Target, DNA polymerase III subunit chi from Pseudomonadota: MAATFYSGFKSKRSALNFLLDNLYSGFQMKKNICVVLKDKAHSESLKEAQRNKYFENSKIEYLYDRNISILEEQPKDNFDEIHIFSDKVSNLDSCQKAEVYVYTTEVDIEINDASRKLYANLKTNNFELNHERI

Starting design, a 72-residue minibinder: SEELARELRRFIRDQTIVFRFFVPRVARELGRGGSVEEARRQIEEFLEGSRATIAAFGEHLARKEAERRAAQ

Predicted starting complex, target first:
Amino acid sequence: MAATFYSGFKSKRSALNFLLDNLYSGFQMKKNICVVLKDKAHSESLKEAQRNKYFENSKIEYLYDRNISILEEQPKDNFDEIHIFSDKVSNLDSCQKAEVYVYTTEVDIEINDASRKLYANLKTNNFELNHERI
Amino acid sequence: SEELARELRRFIRDQTIVFRFFVPRVARELGRGGSVEEARRQIEEFLEGSRATIAAFGEHLARKEAERRAAQ
Repeated sequence: MAATFYSGFKSKRSALNFLLDNLYSGFQMKKNICVVLKDKAHSESLKEAQRNKYFENSKIEYLYDRNISILEEQPKDNFDEIHIFSDKVSNLDSCQKAEVYVYTTEVDIEINDASRKLYANLKTNNFELNHERI
Repeated sequence: SEELARELRRFIRDQTIVFRFFVPRVARELGRGGSVEEARRQIEEFLEGSRATIAAFGEHLARKEAERRAAQ
């Protein structure tokens, strides 16, 4: 299993835009994808960012596709990819085959702290870990 | 128009970034013993999706240009 952590975003909006580009690549490869966000307001911000990022009414409103699950809590099912921009994920014990992407930023202390704890947990569970500072 | 040029630059940048995320996904599957035939199929599917997106963006630009000309 592999997980990639992305850090150094100057704002939550820049992290959402980066996440959307990564997510779209997986979506085009027909992956079943889970996106875990902090709360409903964060999930609505993602949808707004997608609409602002892509021109009106293009067929790339992919966040509503059946292959994309948007959650605000710990995932319980298996997915091909799990994208985490949240403080709600403490482990991935139930997610054994997923490619994992974690987005963190210093502007949200709760997400930052939770992401550090998740990193330590995955390291203990022998995940192949990659980290990129943006 | 400067507006259209800005939209084009932003679109190209976004597509370039999406493509950069695609390459490691395919490479990872090949490195884990995935078949070359499956990798080729995934590349074809990705390019088809990208073609549709580019076509939609072209139509969007054409609509904006037509609206601009109609408004003088």

The site centers on a helical stretch of the target from Phe18 to Met29. The binder's first helix lays Ile17, Val18, Phe21, Phe22 and Val26 along it, while charged side chains reach target Lys31, Lys53, Glu81 and Glu99. Both binder helices meet Phe55 in a target loop. All structures and binding outcomes here are computed, not measured.

## Mutant 1: Q15E

The predicted binding outlook for Q15E is positive. Binder Gln15, in the first helix, has no steady partner, whereas glutamate forms a salt bridge with target Lys59. Adding a complementary charge at nearly the same size probably explains the gain. Q15E joins the parent sequence, the best design so far, on which each mutant is built.

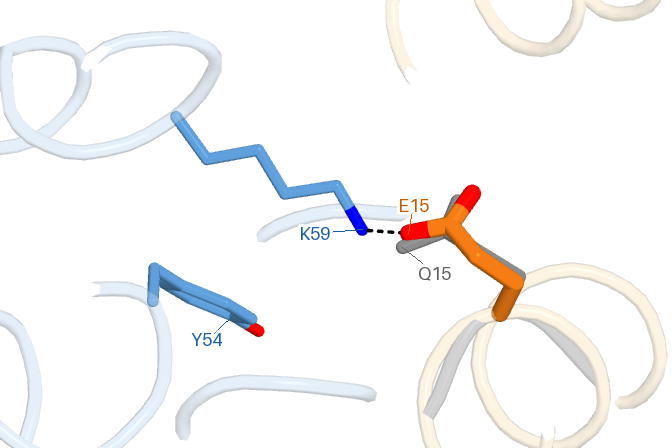
Q15E near target Tyr54 and Lys59, with the old side chain gray, the new one orange and target residues blue. These views use one predicted model apiece and draw its polar contacts as dashes; a bond that most other predictions lack is treated as absent in the text.

## Mutant 2: H60F

Computed against the parent sequence, H60F is negative for binding. Binder His60, in the second helix, rests against target Phe55, but phenylalanine finds no lasting contact. An aromatic ring alone is apparently not enough, so histidine stays.

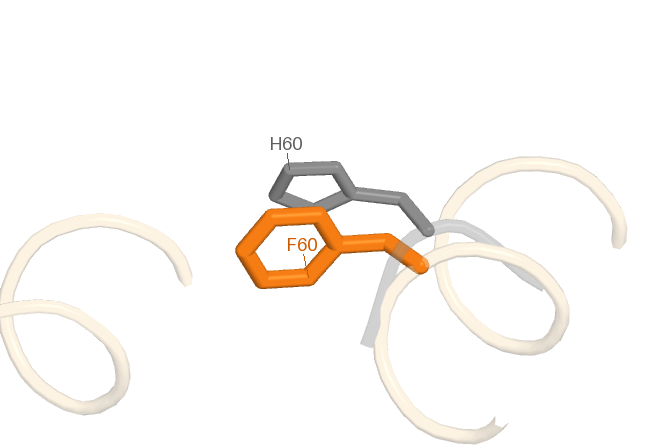
H60F, with the old binder laid onto the new pose and no target residue close enough to draw.

## Mutant 3: H60L

With H60L in place, the binder is predicted to fall far short of the parent sequence. Leucine loses target Phe55 and the pose shifts, breaking the salt bridges to target Lys53 and Lys59. New contacts, including those from binder Arg20 to target Phe18 and Glu132, apparently cannot compensate.

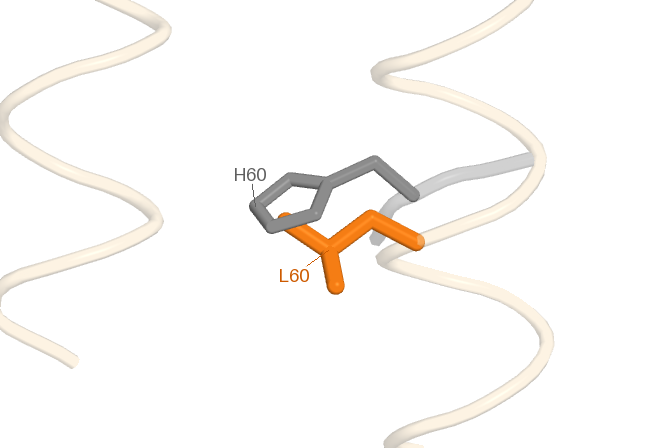
H60L, with the old binder overlaid on the new pose and no target residue within drawing range.

## Mutant 4: F46I

Our model estimates that F46I greatly diminishes binding. Isoleucine in the second helix still meets target Gln28, as phenylalanine does, but binder Val18 loses its packing against target Asp21 and Ser25. Replacing a flat ring with a branched chain may disturb the seating of the other helix.

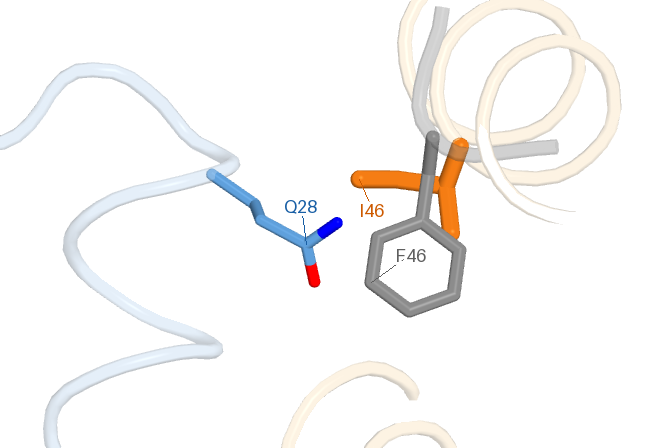
F46I beside target Gln28.

## Mutant 5: F46L

The F46L mutant is expected to bind less strongly than the parent sequence. Leucine only grazes target Gln28, and binder Val18 loses the same packing as with isoleucine. Hydrophobicity alone seems a poor substitute for the ring's shape.

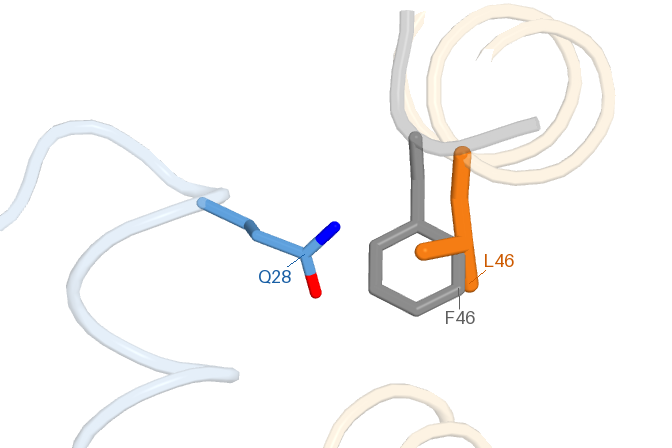
F46L beside target Gln28.

## Mutant 6: R10F

For R10F, the modelled binding outlook is negative. Binder Arg10, in the first helix, brushes target Asn52 and Lys53, while phenylalanine holds no steady contact. The second helix gains contacts, including a hydrogen bond from binder Thr53 to target Tyr24, so the interface does not readily explain the decline.

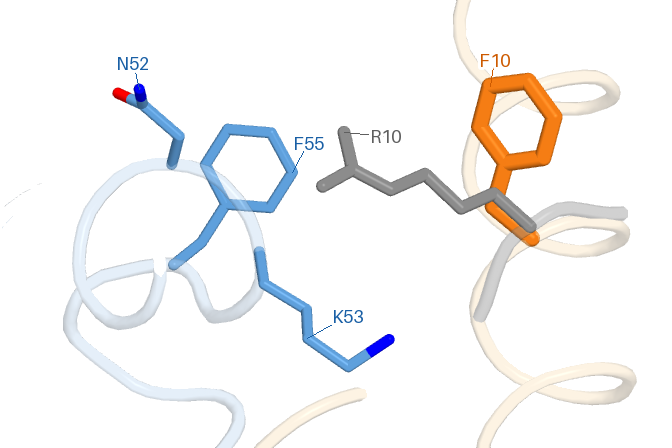
R10F near target Asn52, Lys53 and Phe55.

## Mutant 7: E7F

The computed comparison of E7F with the parent sequence comes out negative. Neither side chain engages the target from this first-helix position. A hydrogen bond between the binder's Val18 backbone and target Ser25 disappears, though its link to the edit is unclear.

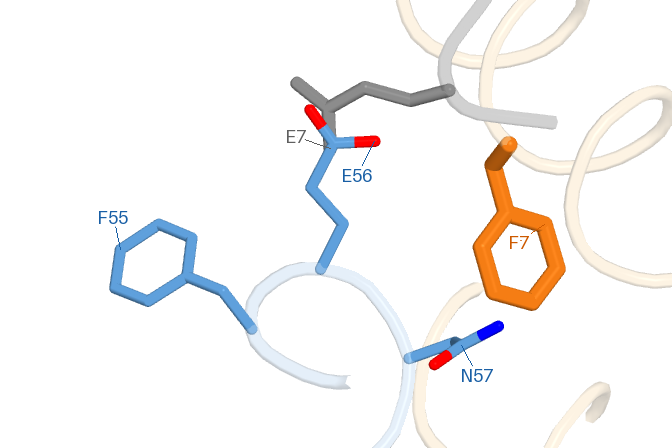
E7F with target Phe55, Glu56 and Asn57.

## Mutant 8: D14Y

Carrying D14Y, the binder underperforms the parent sequence in the prediction. Binder Asp14, in the first helix, sits near the like-charged target Asp21 but pairs with target Lys53. Tyrosine makes no steady contact, the pose moves, and binder Glu15 loses its salt bridge too. The attraction may be worth more than relief from the repulsion.

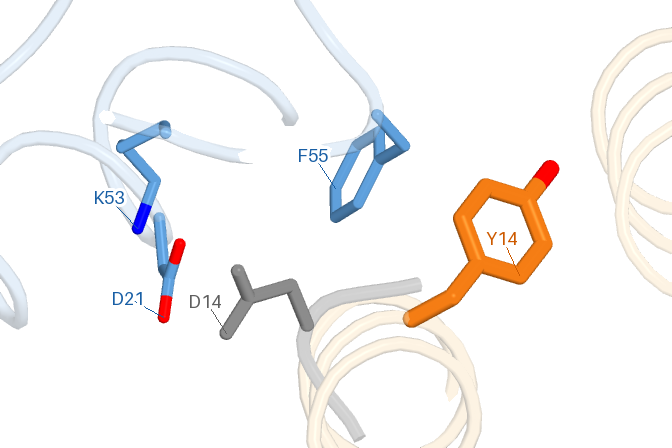
D14Y with target Asp21, Lys53 and Phe55.

## Mutant 9: F21R

By our model's estimate, F21R sharply reduces binding. Binder Phe21 lies against Phe18, Asp21 and Asn22 on the target helix. With arginine, the binder cannot be placed reliably, so its new contacts are unknown. A flexible, charged chain plausibly fails to replace the ring's broad packing surface.

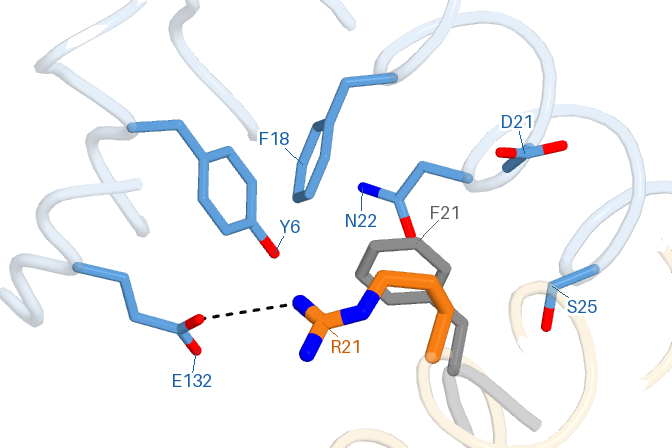
F21R with target Tyr6, Phe18, Asp21, Asn22, Ser25 and Glu132.

## Mutant 10: F46Q

Assessed for binding, F46Q is predicted to be weaker than the parent sequence. Glutamine trades packing against target Gln28 for a hydrogen bond to it, while binder Val18 loses its hold on target Ser25. A polar match seems worth less here than the ring.

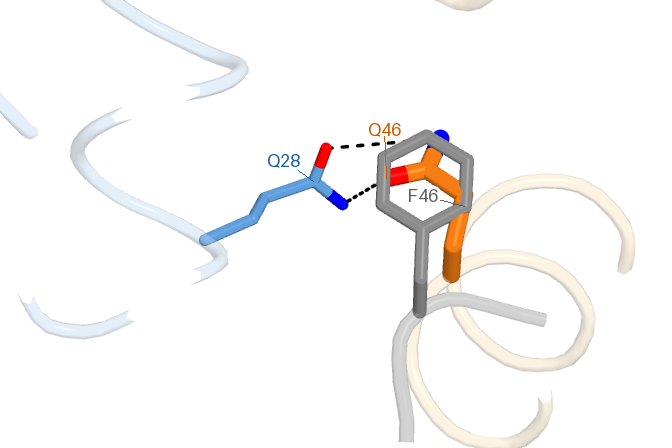
F46Q beside target Gln28.

## Mutant 11: F46Y

The computed outlook for F46Y is negative. Tyrosine preserves the packing against target Gln28, but binder His60 leaves target Phe55 and the binder's Val18 backbone loses its hydrogen bond to target Ser25. Even an added hydroxyl may alter how the helices sit.

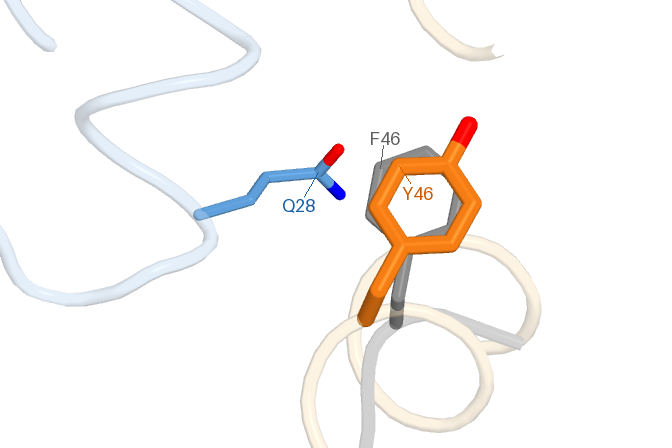
F46Y beside target Gln28.

## Mutant 12: R25Y

Computed against the parent sequence, R25Y is strongly negative for binding. Binder Arg25, in the first helix, hydrogen-bonds to target Asn22 and Ser25, lies along target Gly26 and Met29, and pairs with target Glu81. Tyrosine yields no trustworthy pose, probably because it cannot supply this combination of charge, reach and hydrogen-bond donors.

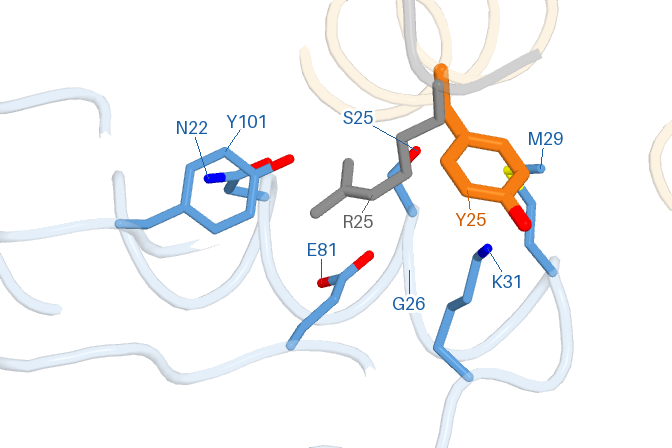
R25Y laid onto the earlier design's pose, with target residues including Asn22, Ser25, Met29 and Glu81.

## Mutant 13: P24R

With P24R in place, the binder is predicted to outperform the parent sequence. Binder Pro24 has no steady partner, but arginine reaches the target's strands, hydrogen-bonding to Tyr6 and forming a salt bridge with Glu132. Removing proline may also steady the first helix. Although the binder's Val18 backbone loses its bond to target Ser25, P24R joins Q15E in the parent sequence.

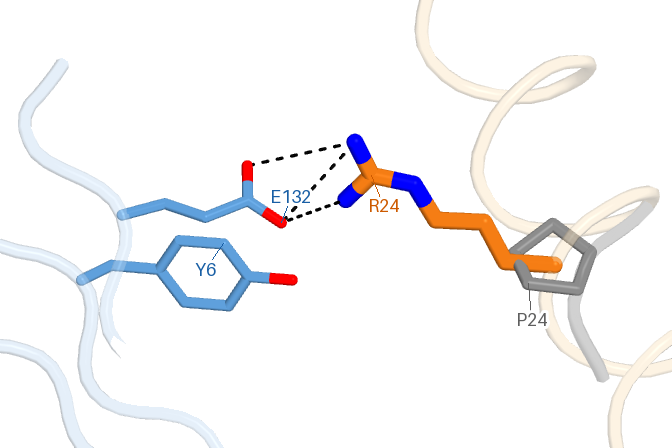
P24R with target Tyr6 and Glu132.

## Mutant 14: R20L

Our model estimates that R20L leaves binding about the same. Neither arginine nor leucine holds a target contact from this first-helix position, which may explain the tolerance. The parent sequence keeps Arg20.

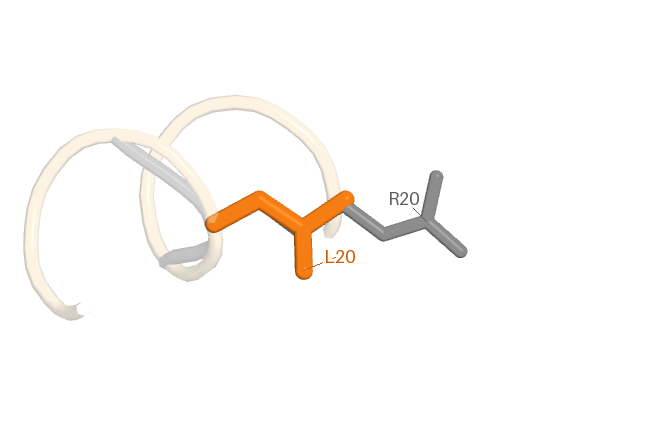
R20L, with no target residue near enough to draw.

## Mutant 15: F22L

The F22L mutant is expected to bind less tightly than the parent sequence. Both residues touch target Met29 and hydrogen-bond through the backbone to target Ser25. These unchanged contacts leave the loss unexplained, though a ring may cover the methionine better.

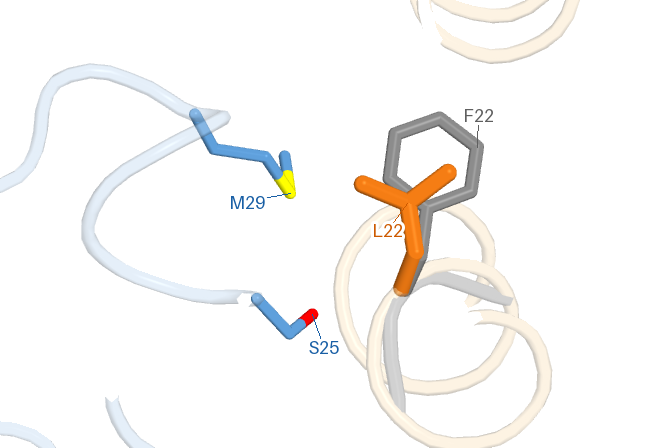
F22L with target Ser25 and Met29.

## Mutant 16: H60L

On the parent sequence that now includes P24R, the predicted outlook for H60L is negative. Leucine keeps the packing against target Phe55 and Glu56 but cannot make histidine's hydrogen bond to Glu56. Binder Phe11 and Ala56 also lose target Phe55, suggesting that histidine helps seat the binder against this loop.

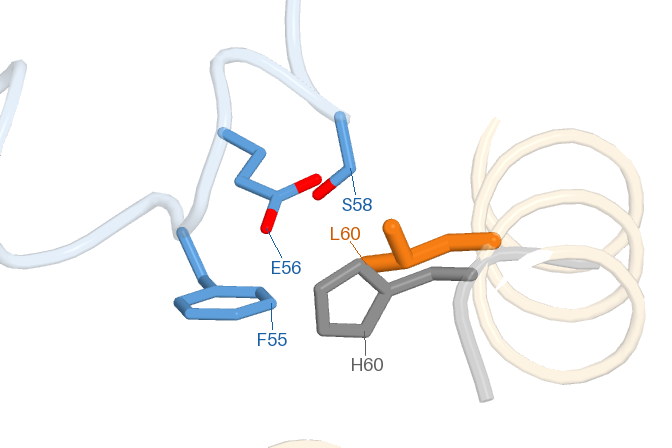
H60L with target Phe55, Glu56 and Ser58.

## Mutant 17: F11S

Compared with the parent sequence, F11S computes as negative for binding. Serine in the first helix still touches target Phe55, but binder Ala56 no longer does. A small polar side chain probably supports this hydrophobic cluster less well than phenylalanine.

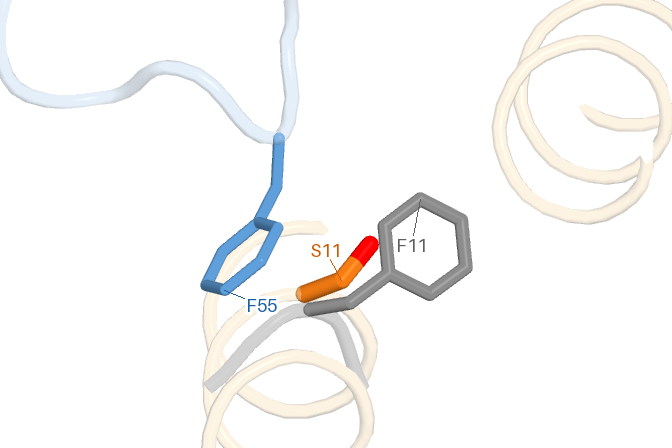
F11S beside target Phe55.

## Mutant 18: V18A

With V18A, the modelled binder trails the parent sequence. Binder Val18 nestles against target Asp21, Tyr24 and Ser25, which alanine scarcely reaches. The shorter side chain likely leaves a gap that new packing between binder Asp14 and target Lys53 does not offset.

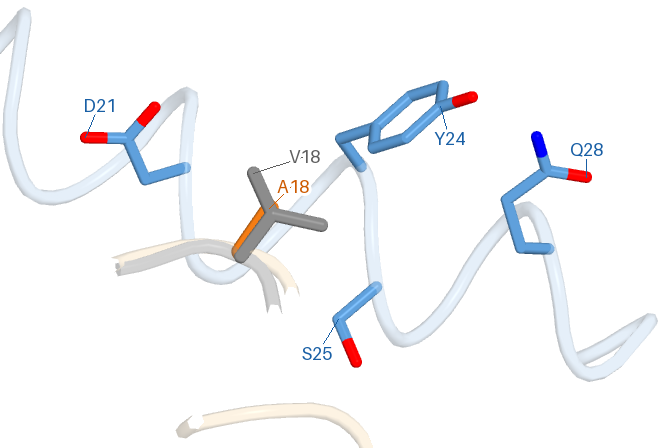
V18A with target Asp21, Tyr24, Ser25 and Gln28.

## What the predictions favor

The best design overall, Q15E+P24R, is predicted to bind far better than the start: SEELARELRRFIRDETIVFRFFVRRVARELGRGGSVEEARRQIEEFLEGSRATIAAFGEHLARKEAERRAAQ

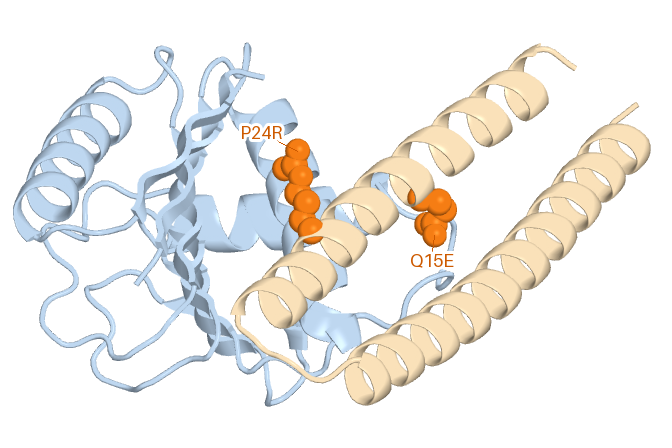
The final complex, with the target pale blue, the binder pale orange and the Q15E+P24R side chains as orange spheres.

The predictions favor a binder with well-fitted hydrophobic side chains against the target helix: valine at position 18 and phenylalanine at 21, 22 and 46. At binder position 46, aliphatic, polar and even closely related aromatic replacements all fare worse. Around target Phe55, the preferred binder residues are a bulky Phe11 and a His60 that can both pack and hydrogen-bond.

Around this core, the models reward complementary charge. Both gains give an unengaged binder position a partner, with Glu15 reaching target Lys59 and Arg24 reaching target Glu132. Binder Asp14 and Arg25 are worth keeping for their pairing with target Lys53 and Glu81. Binder Arg28, Glu29 and Arg32 also form salt bridges, though no mutant tests them.

The predictions argue against shrinking the packing residues, putting arginine in place of binder Phe21, or swapping the charges at binder positions 7, 10, 14 and 25 for aromatic rings.